# Editing a minibinder against a glyceraldehyde 3-phosphate dehydrogenase domain

The surface this binder covers consists of a long C-terminal helix, the N-terminal strand beside it and a few nearby loops. It belongs to our target, a glyceraldehyde 3-phosphate dehydrogenase catalytic domain-containing protein from Gammaproteobacteria.

Target sequence: MRVLFSQPAESDVDATLVYGINHEQLSAEARIVSNASCTTNCIVPVLKALDQSFGLLSGVITTIHSAMNDQPVIDSYHNSDLRKTRSAMQSIIPVDTELARGIERILPHLQGLLEAQAIRVPTVNVSAMDLTVSLKRSATAEQINEALKDFASALPPNVLGVSDELLASCDYNHDPRSAVVDSNQTRVAPNNLVKLLVWFDNEWAYANRMLDVAQLMSHQ

Starting binder, 66 residues: QDDDIFISERELDFNGKDVSVELIRYENDNSVSIQVVSDDDVDLVVVVRNDDDDDDDDISFVIVIR

Co-folded model of the target and the binder:
Amino acid sequence: MRVLFSQPAESDVDATLVYGINHEQLSAEARIVSNASCTTNCIVPVLKALDQSFGLLSGVITTIHSAMNDQPVIDSYHNSDLRKTRSAMQSIIPVDTELARGIERILPHLQGLLEAQAIRVPTVNVSAMDLTVSLKRSATAEQINEALKDFASALPPNVLGVSDELLASCDYNHDPRSAVVDSNQTRVAPNNLVKLLVWFDNEWAYANRMLDVAQLMSHQ
Amino acid sequence: QDDDIFISERELDFNGKDVSVELIRYENDNSVSIQVVSDDDVDLVVVVRNDDDDDDDDISFVIVIR
């Protein structure tokens, strides 16, 4: 009997997986497996693609996250975080995140290169990742987008996509992909500084990855 | 009335057995559930965890694989 949890890794799990990225690490003897987090599932394929093609030097990530159930509908008291006392639909709210540590668990060679923050915004669904990275090798926005498409084509279905459609967050509702790079938002500044915008329906995509990992585990 | 839900069906291969699963989005609060649509011989069990943890995402369940 094996168990798959819908939460980030803790030290007492046998493995933490991001489907399509590190599933080869799964041994048949692993009984307790974590499916990481929705934000880790989103950004890790993107980071791996960039590192593989261009080399990562450093990066900063902002999660632009839709409202969550632990936020009040109207202003109220929160016993552990005064910032969370604000109504989810009336404020932009910075919150703590473990994303940088979650990434390092999956991609340990990136340890010390990344920092992350998160903000809750007054949208009902669909989140975005704002990624800024320094690359070792120079690249144009077109070259970055092509490398992402090439990497995505080698992954299982519904892990990574690249879109040139002129869409907003509401258009990604029910999208099963862990990450959709908005290719029209890719920017390159001097000194190999790159900015990406990545869309994901955080709960919908994450639930799909849970099923993908469960199916993978059943074949061992 | 169920006009506030979205359903996507997935067919999974669980060690040579076909398992039908519904993913359900409840549009009123954006929550997602997983329901196995099979009568017997299922090696997959979805357990909804009671979630009183302040630092988790809203989606909270456990999949048991036999």

All structures and binding effects here are inferred by computation, not observed. Each trial edits the baseline, the best design so far. Edited residues are always the binder's, and the residues they contact are the target's. Edits come in groups, so explanations are tentative.

## Trial 1: F6M + L12M + E27Y + N30R

Q: F6 rests on H174 and W204, and L12 on L211 and Q215. E27 hydrogen-bonds to H174, and N30 to V124's backbone. Do these edits make a better binder?

A: No, a worse one is predicted. Y27 adds a hydrogen bond to N173, R30 reaches N69, and M12 keeps leucine's partners. But M6 loses W204, and that aromatic contact may outweigh the polar gains.

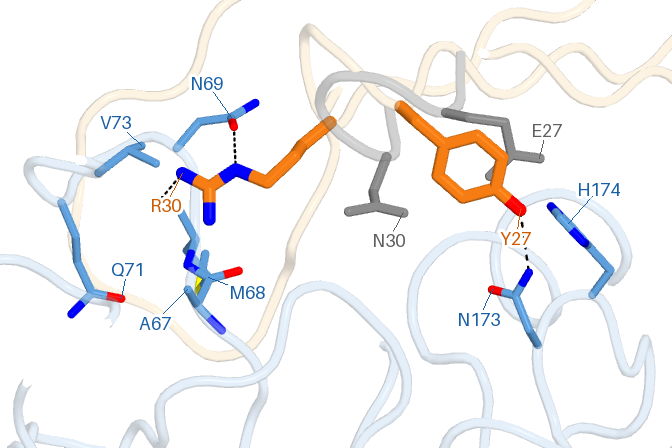
N30R and E27Y near target N69, N173 and H174, with old side chains gray, new ones orange and target residues blue. Here and below, any dashes link polar atoms that lie close in one sampled model; the text goes by what most predictions agree on, which may be fewer bonds.

## Trial 2: R10L + F14S + D29N + I63F

Q: R10 hydrogen-bonds to N208 and forms a salt bridge with D212. F14 covers A214, Q215 and S218, D29 grazes N69, and I63 meets L4, M210 and A214. Is this variant worth synthesizing for tighter binding?

A: No, it is predicted to bind far worse, with no reliable placement on the target. Leucine cannot replace arginine's charge, and serine offers little nonpolar surface, so either could contribute.

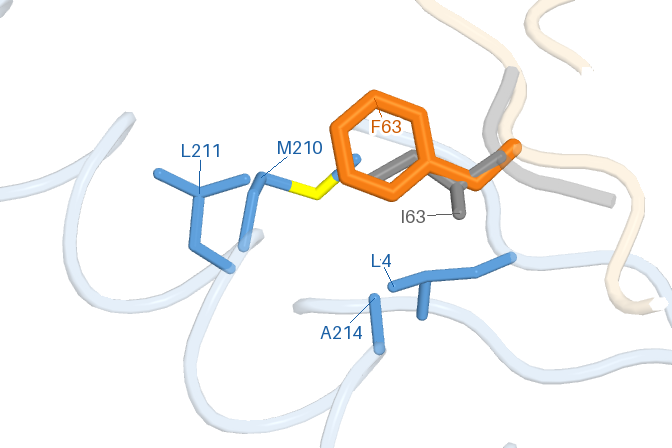
I63F beside target L4, M210, L211 and A214.

## Trial 3: V32R + V62S + I63M + I65V

Q: V32 touches E203 and W204, and V62 touches F5. I63 and I65 pair through their backbones with L4 and R2. Is this set expected to enhance or reduce affinity?

A: Expected to reduce it sharply, and no dependable pose emerges. Changing three side chains along the pairing strand may loosen it, or arginine may crowd position 32.

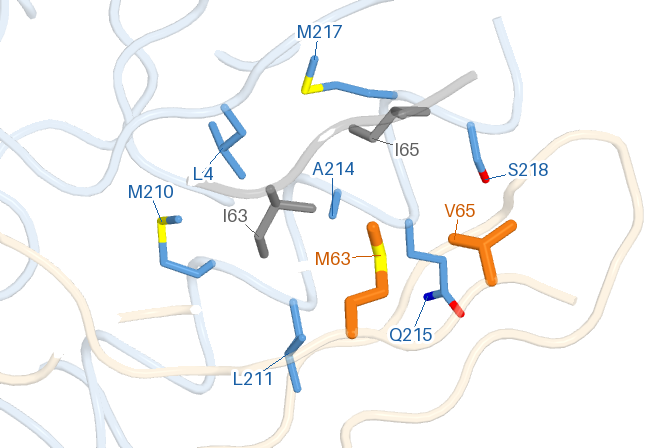
I63M and I65V, overlaid on the baseline pose, near target L4, M210, A214 and M217.

## Trial 4: R25I + D58T + I59N + F61Y

Q: R25 forms a salt bridge with D201 and hydrogen-bonds to N173. D58 touches M68, I59 lies against E203, Y206 and A207, and F61 against M210. Does this set improve the binder?

A: No, it is predicted to be much worse. I25 loses both polar links, Y61 leaves M210, N59 has no stable partner, and T58 shifts to N69. The lost salt bridge is a plausible cost.

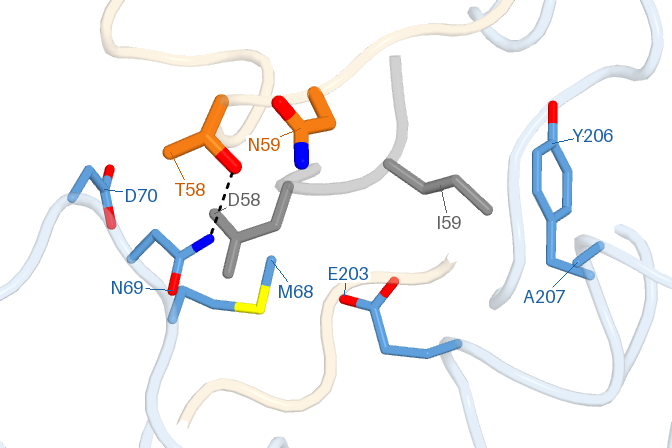
D58T and I59N near target M68, N69, E203 and Y206.

## Trial 5: R10S + N15S + I34L + I59S

Q: R10 links to N208 and D212, N15's backbone bonds to S218, I34 touches L211, and I59 sits by Y206. Is this variant worth making?

A: No, predicted binding is far worse, and its position is uncertain. Serine is short and uncharged, so losing R10's links is again a suspect.

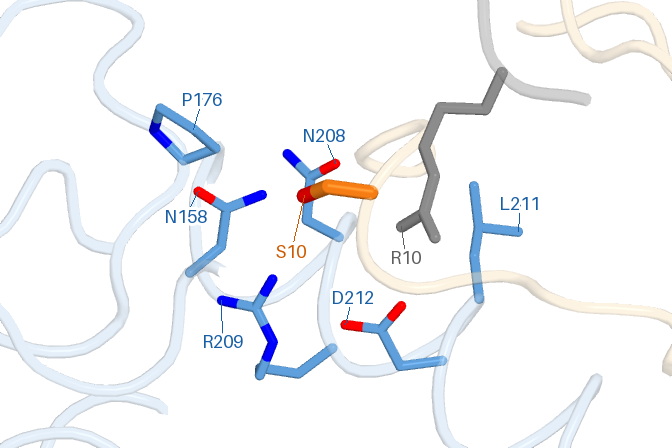
R10S, overlaid on the baseline pose, near target N208, L211 and D212.

## Trial 6: F14T + N15Y + V32F + D58V

Q: F14 and N15 meet the helix around S218, V32 touches W204, and D58 lies near the similarly charged E203. Should affinity rise or fall?

A: It is expected to fall steeply, with no convincing complex. Any relief of charge repulsion may be outweighed by bulk at 32 or less nonpolar surface at 14.

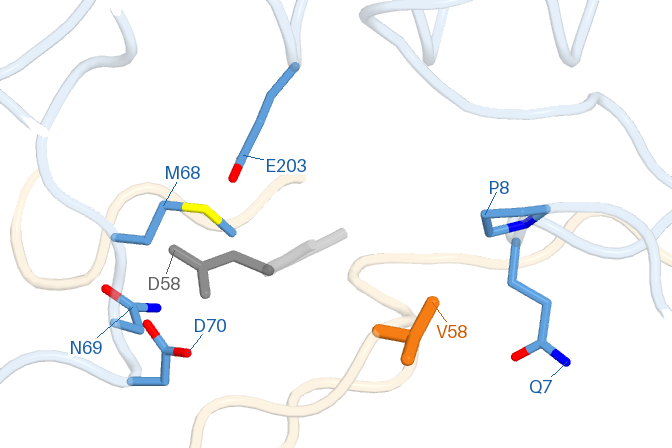
D58V, overlaid on the baseline pose, near target M68, N69 and E203.

## Trial 7: F6Y + R25P + E27Q + F61M

Q: F6 contacts W204, R25 pairs with D201, E27 bonds to H174, and F61 rests on M210. Do these edits make a better binder?

A: No, a far worse one is predicted. Y6 and M61 keep their partners, but Q27 loses H174 and P25 loses D201 and N173. Proline also lacks a backbone NH and may disrupt its strand.

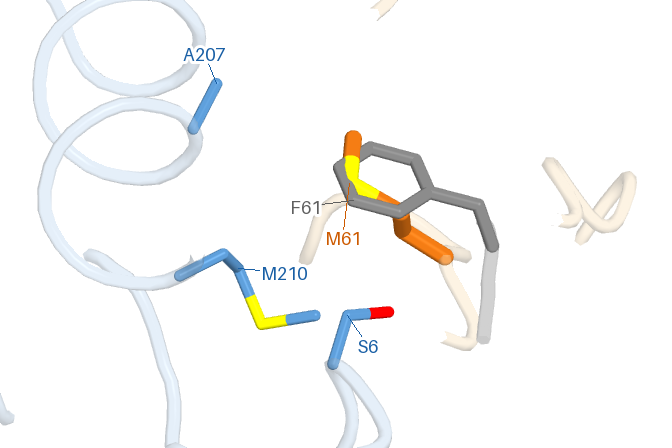
F61M beside target S6, A207 and M210.

## Trial 8: L12Q + G16T + E27N + D58H

Q: L12 covers L211 and Q215, G16 brushes H219, E27 bonds to H174, and D58 touches M68. Is this one worth synthesizing?

A: No, it is predicted to bind much worse and finds no trustworthy pose. Glutamine may suit the greasy L211 poorly, and threonine may strain a loop built around glycine.

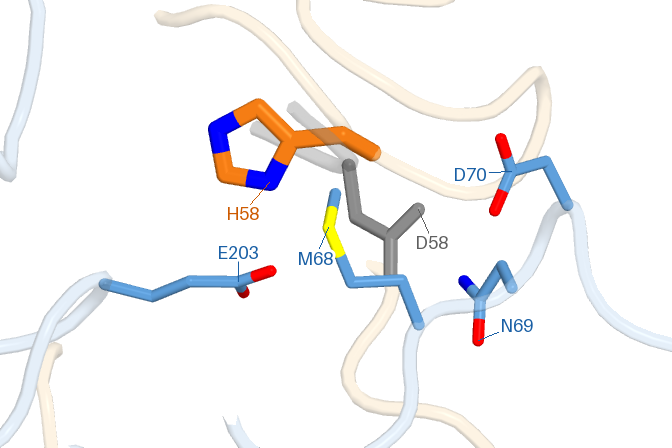
D58H, overlaid on the baseline pose, near target M68, D70 and E203.

## Trial 9: F6Y + S8E + I34L + I59P

Q: F6 and S8 contact W204, I34 contacts L211, and I59 meets E203, Y206 and A207. Is this set expected to enhance or reduce affinity?

A: Expected to enhance it, and this becomes the baseline. Y6, E8 and L34 retain their partners. P59 gives up A207 but gains a backbone hydrogen bond to target S6, while binder V32 gains one to E203. Proline may steady the loop, though no edit is tested alone.

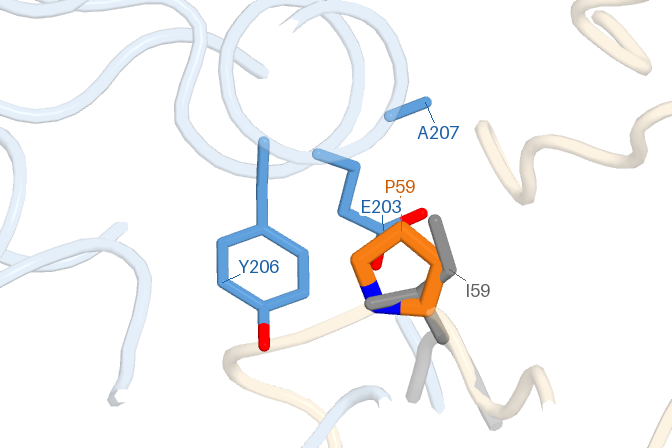
I59P beside target E203, Y206 and A207.

## Trial 10: Y6D + G16S + L23M + F61Y

Q: Y6 rests on H174 and W204, and G16 grazes H219. L23 spans W204, A207, N208 and L211, while F61 touches S6, A207 and M210. Does this set improve the binder?

A: No, it is predicted to be far worse. S16, M23 and Y61 keep the same neighbors. D6 hydrogen-bonds to H174 but abandons W204, again suggesting that a ring is useful here.

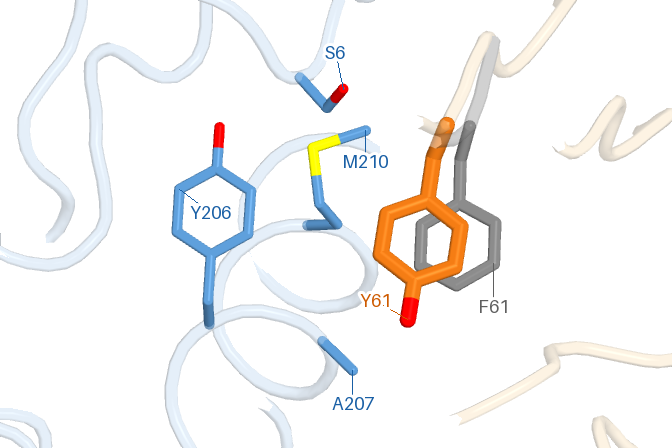
F61Y near target S6, A207 and M210.

## Trial 11: D13L + R25V + V32W + D56Y

Q: D13's backbone bonds to Q215 and H219, R25 pairs with D201, V32 sits against E203 and W204, and D56 skims H65, D70 and R120. Is this variant worth making?

A: No, predicted binding is far worse, without a credible pose. Valine cannot form the salt bridge, and tryptophan may be too large for position 32.

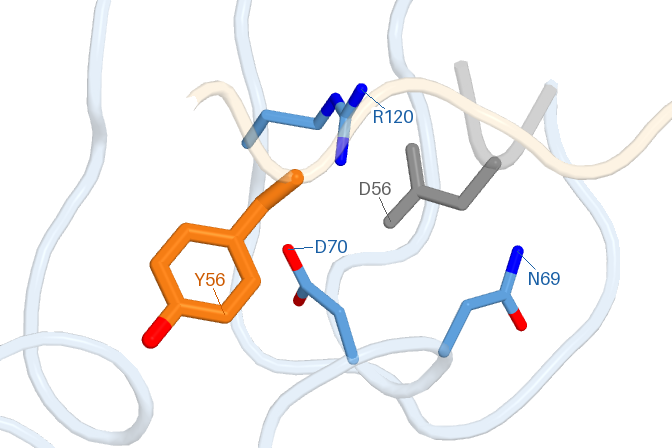
D56Y, overlaid on the baseline pose, near target N69, D70 and R120.

## Trial 12: F14I + E27T + D29T + D58N

Q: F14 covers A214, Q215 and S218, while E27 and D29 only brush H174 and N69. In this baseline, D58 touches S37, C38 and Y206. Should affinity rise or fall?

A: It is expected to rise, so all four edits carry forward. I14 keeps Q215 and S218, and binder D13 gains a backbone bond to S218. T27, T29, N58 and the unchanged P59 have no lasting target partners. Contacts hardly explain the gain, though removing negative charge from an acidic binder may help.

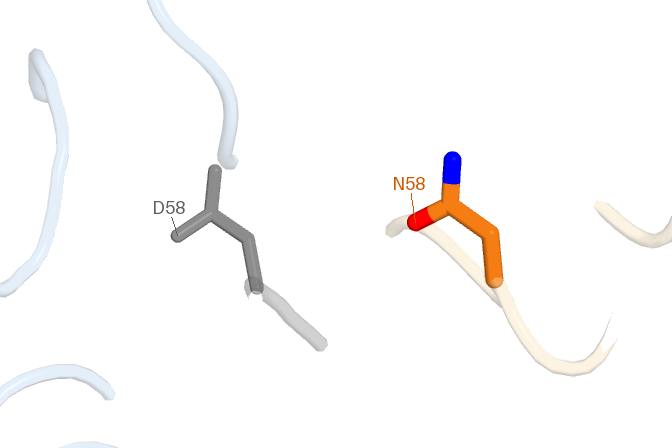
D58N, with the old binder overlaid on the new pose and no target residue near enough to draw.

## Trial 13: L12F + D13N + L34M + D55N

Q: L12 and L34 touch L211, D13's backbone bonds to Q215, S218 and H219, and D55 has no regular partner. Do these edits make a better binder?

A: No, a worse one is predicted. F12 and M34 cover more of the helix, but N13 loses the backbone bonds and binder R10 trades N208 for Q215. The larger side chains may displace the first strand.

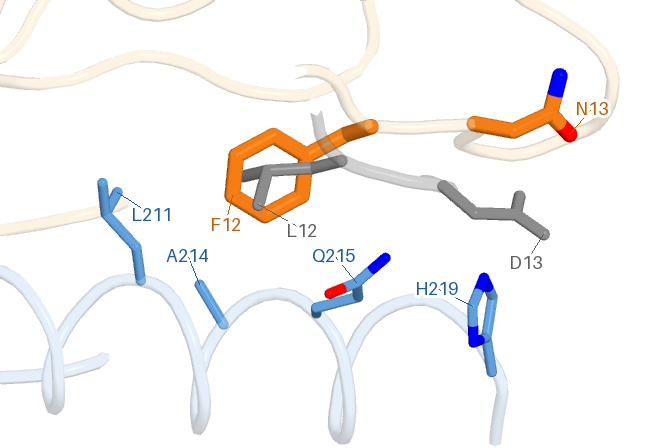
L12F and D13N near target L211, A214, Q215 and H219.

## Trial 14: E8W + L12N + V32L + L34W

Q: E8 and V32 contact W204, while L12 and L34 contact L211. Is this one worth synthesizing?

A: No, it is predicted to bind far worse, with its placement unresolved. Three larger side chains may overfill the space against the helix, while asparagine removes nonpolar cover from L211.

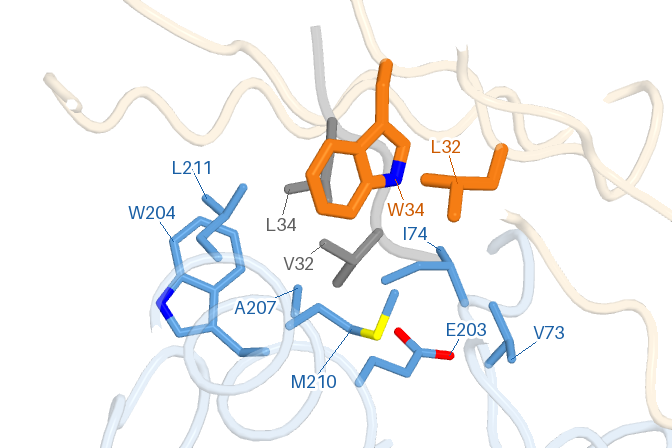
L34W and V32L near target W204, A207 and L211.

## Trial 15: L23Y + L34V + L44S + D55E

Q: L23 spans the helix from W204 to L211, L34 touches L211, L44 grazes A214, and D55 has no consistent contact. Is this set expected to enhance or reduce affinity?

A: Expected to reduce it. Y23 bonds to N208 but loses A207, V34 only skims L211, S44 leaves A214, and E55 brushes R120. Binder R10 loses its bond to N208's side chain. Looser central packing may outweigh a new salt bridge from binder D57 to R120.

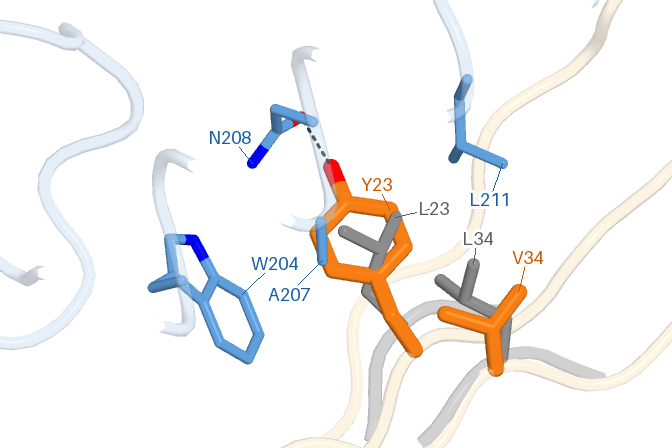
L23Y and L34V near target W204, A207, N208 and L211.

## Trial 16: R25K + L44F + F61Y + I65V

Q: R25 contacts N173, H174, D201 and W204, and L44 brushes A214. F61 rests on S6 and M210, and I65 on A214, M217 and S218. Does this set improve the binder?

A: No, it is predicted to be worse. K25 keeps the salt bridge and adds N125 but loses H174, while F44 settles against A214. Y61 loses M210 and V65 loses M217, so thinner nonpolar packing may be responsible.

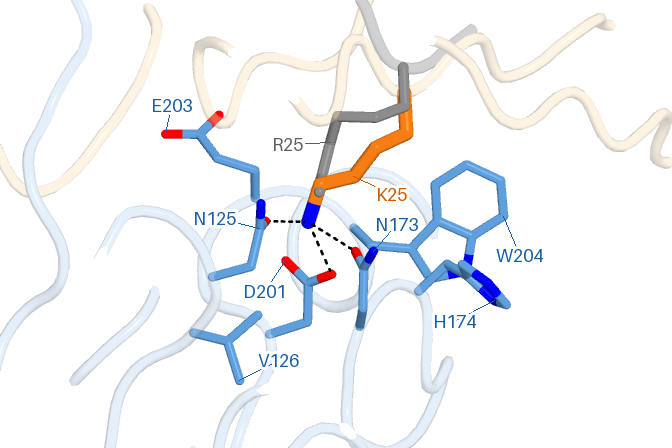
R25K near target N125, N173, D201 and W204.

## Trial 17: I14Q + R25K + L44F + D57T

Q: I14 touches Q215 and S218, R25 pairs with D201, L44 grazes A214, and D57 lacks a stable partner. Is this variant worth making?

A: No, predicted binding is far worse, and no reliable pose appears. R25K and L44F allowed one in trial 16, casting suspicion on I14Q or D57T. The other polar replacements at 14 also accompanied uncertain poses.

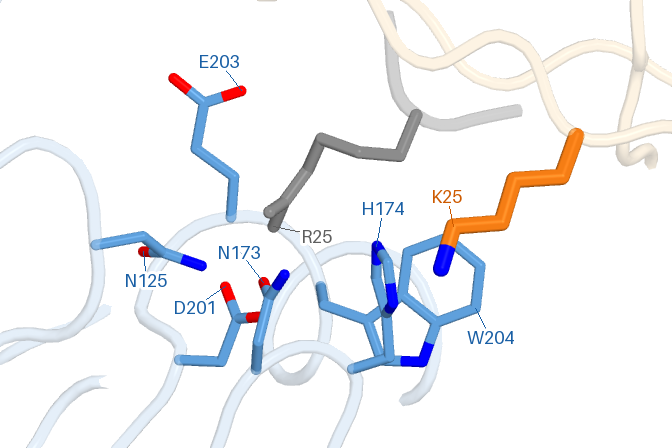
R25K, overlaid on the baseline pose, near target N173, D201 and W204.

## The final design

The best design comes from trial 12 and carries F6Y + S8E + F14I + E27T + D29T + I34L + D58N + I59P. It is predicted to bind better than the start, and its interface is modelled with confidence.

Final sequence: QDDDIYIEERELDINGKDVSVELIRYTNTNSVSLQVVSDDDVDLVVVVRNDDDDDDDNPSFVIVIR

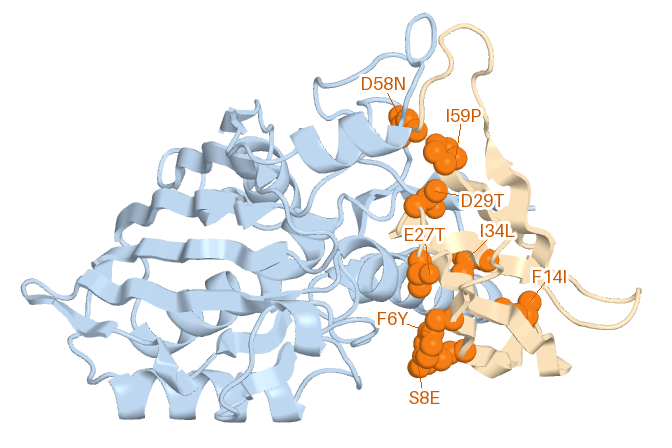
The final complex, with the target pale blue, the binder pale orange and changed side chains as orange spheres.

## What this target wants

The predictions favor a binder strand paired with target R2, L4 and S6, with binder F61, I63 and I65 laying nonpolar side chains against target M210, A214 and M217.

Along the helix, they favor moderately sized aliphatic residues at binder positions 12, 21, 23 and 34 around target L211, a small valine at 32, an aromatic at 6 against target W204, and a hydrophobic residue at 14. Binder R10 and R25 supply salt bridges to target D212 and D201, while the backbone at binder 13 and 15 holds the helix's end.

They disfavor sets that replace either arginine, enlarge 32, make 12 or 14 polar, or put tyrosine at 61, although none of these edits is tested alone. Binder loop positions 27, 29, 58 and 59 appear to need no steady target contact, and extra contacts at the edges do not seem to compensate for losses along the helix.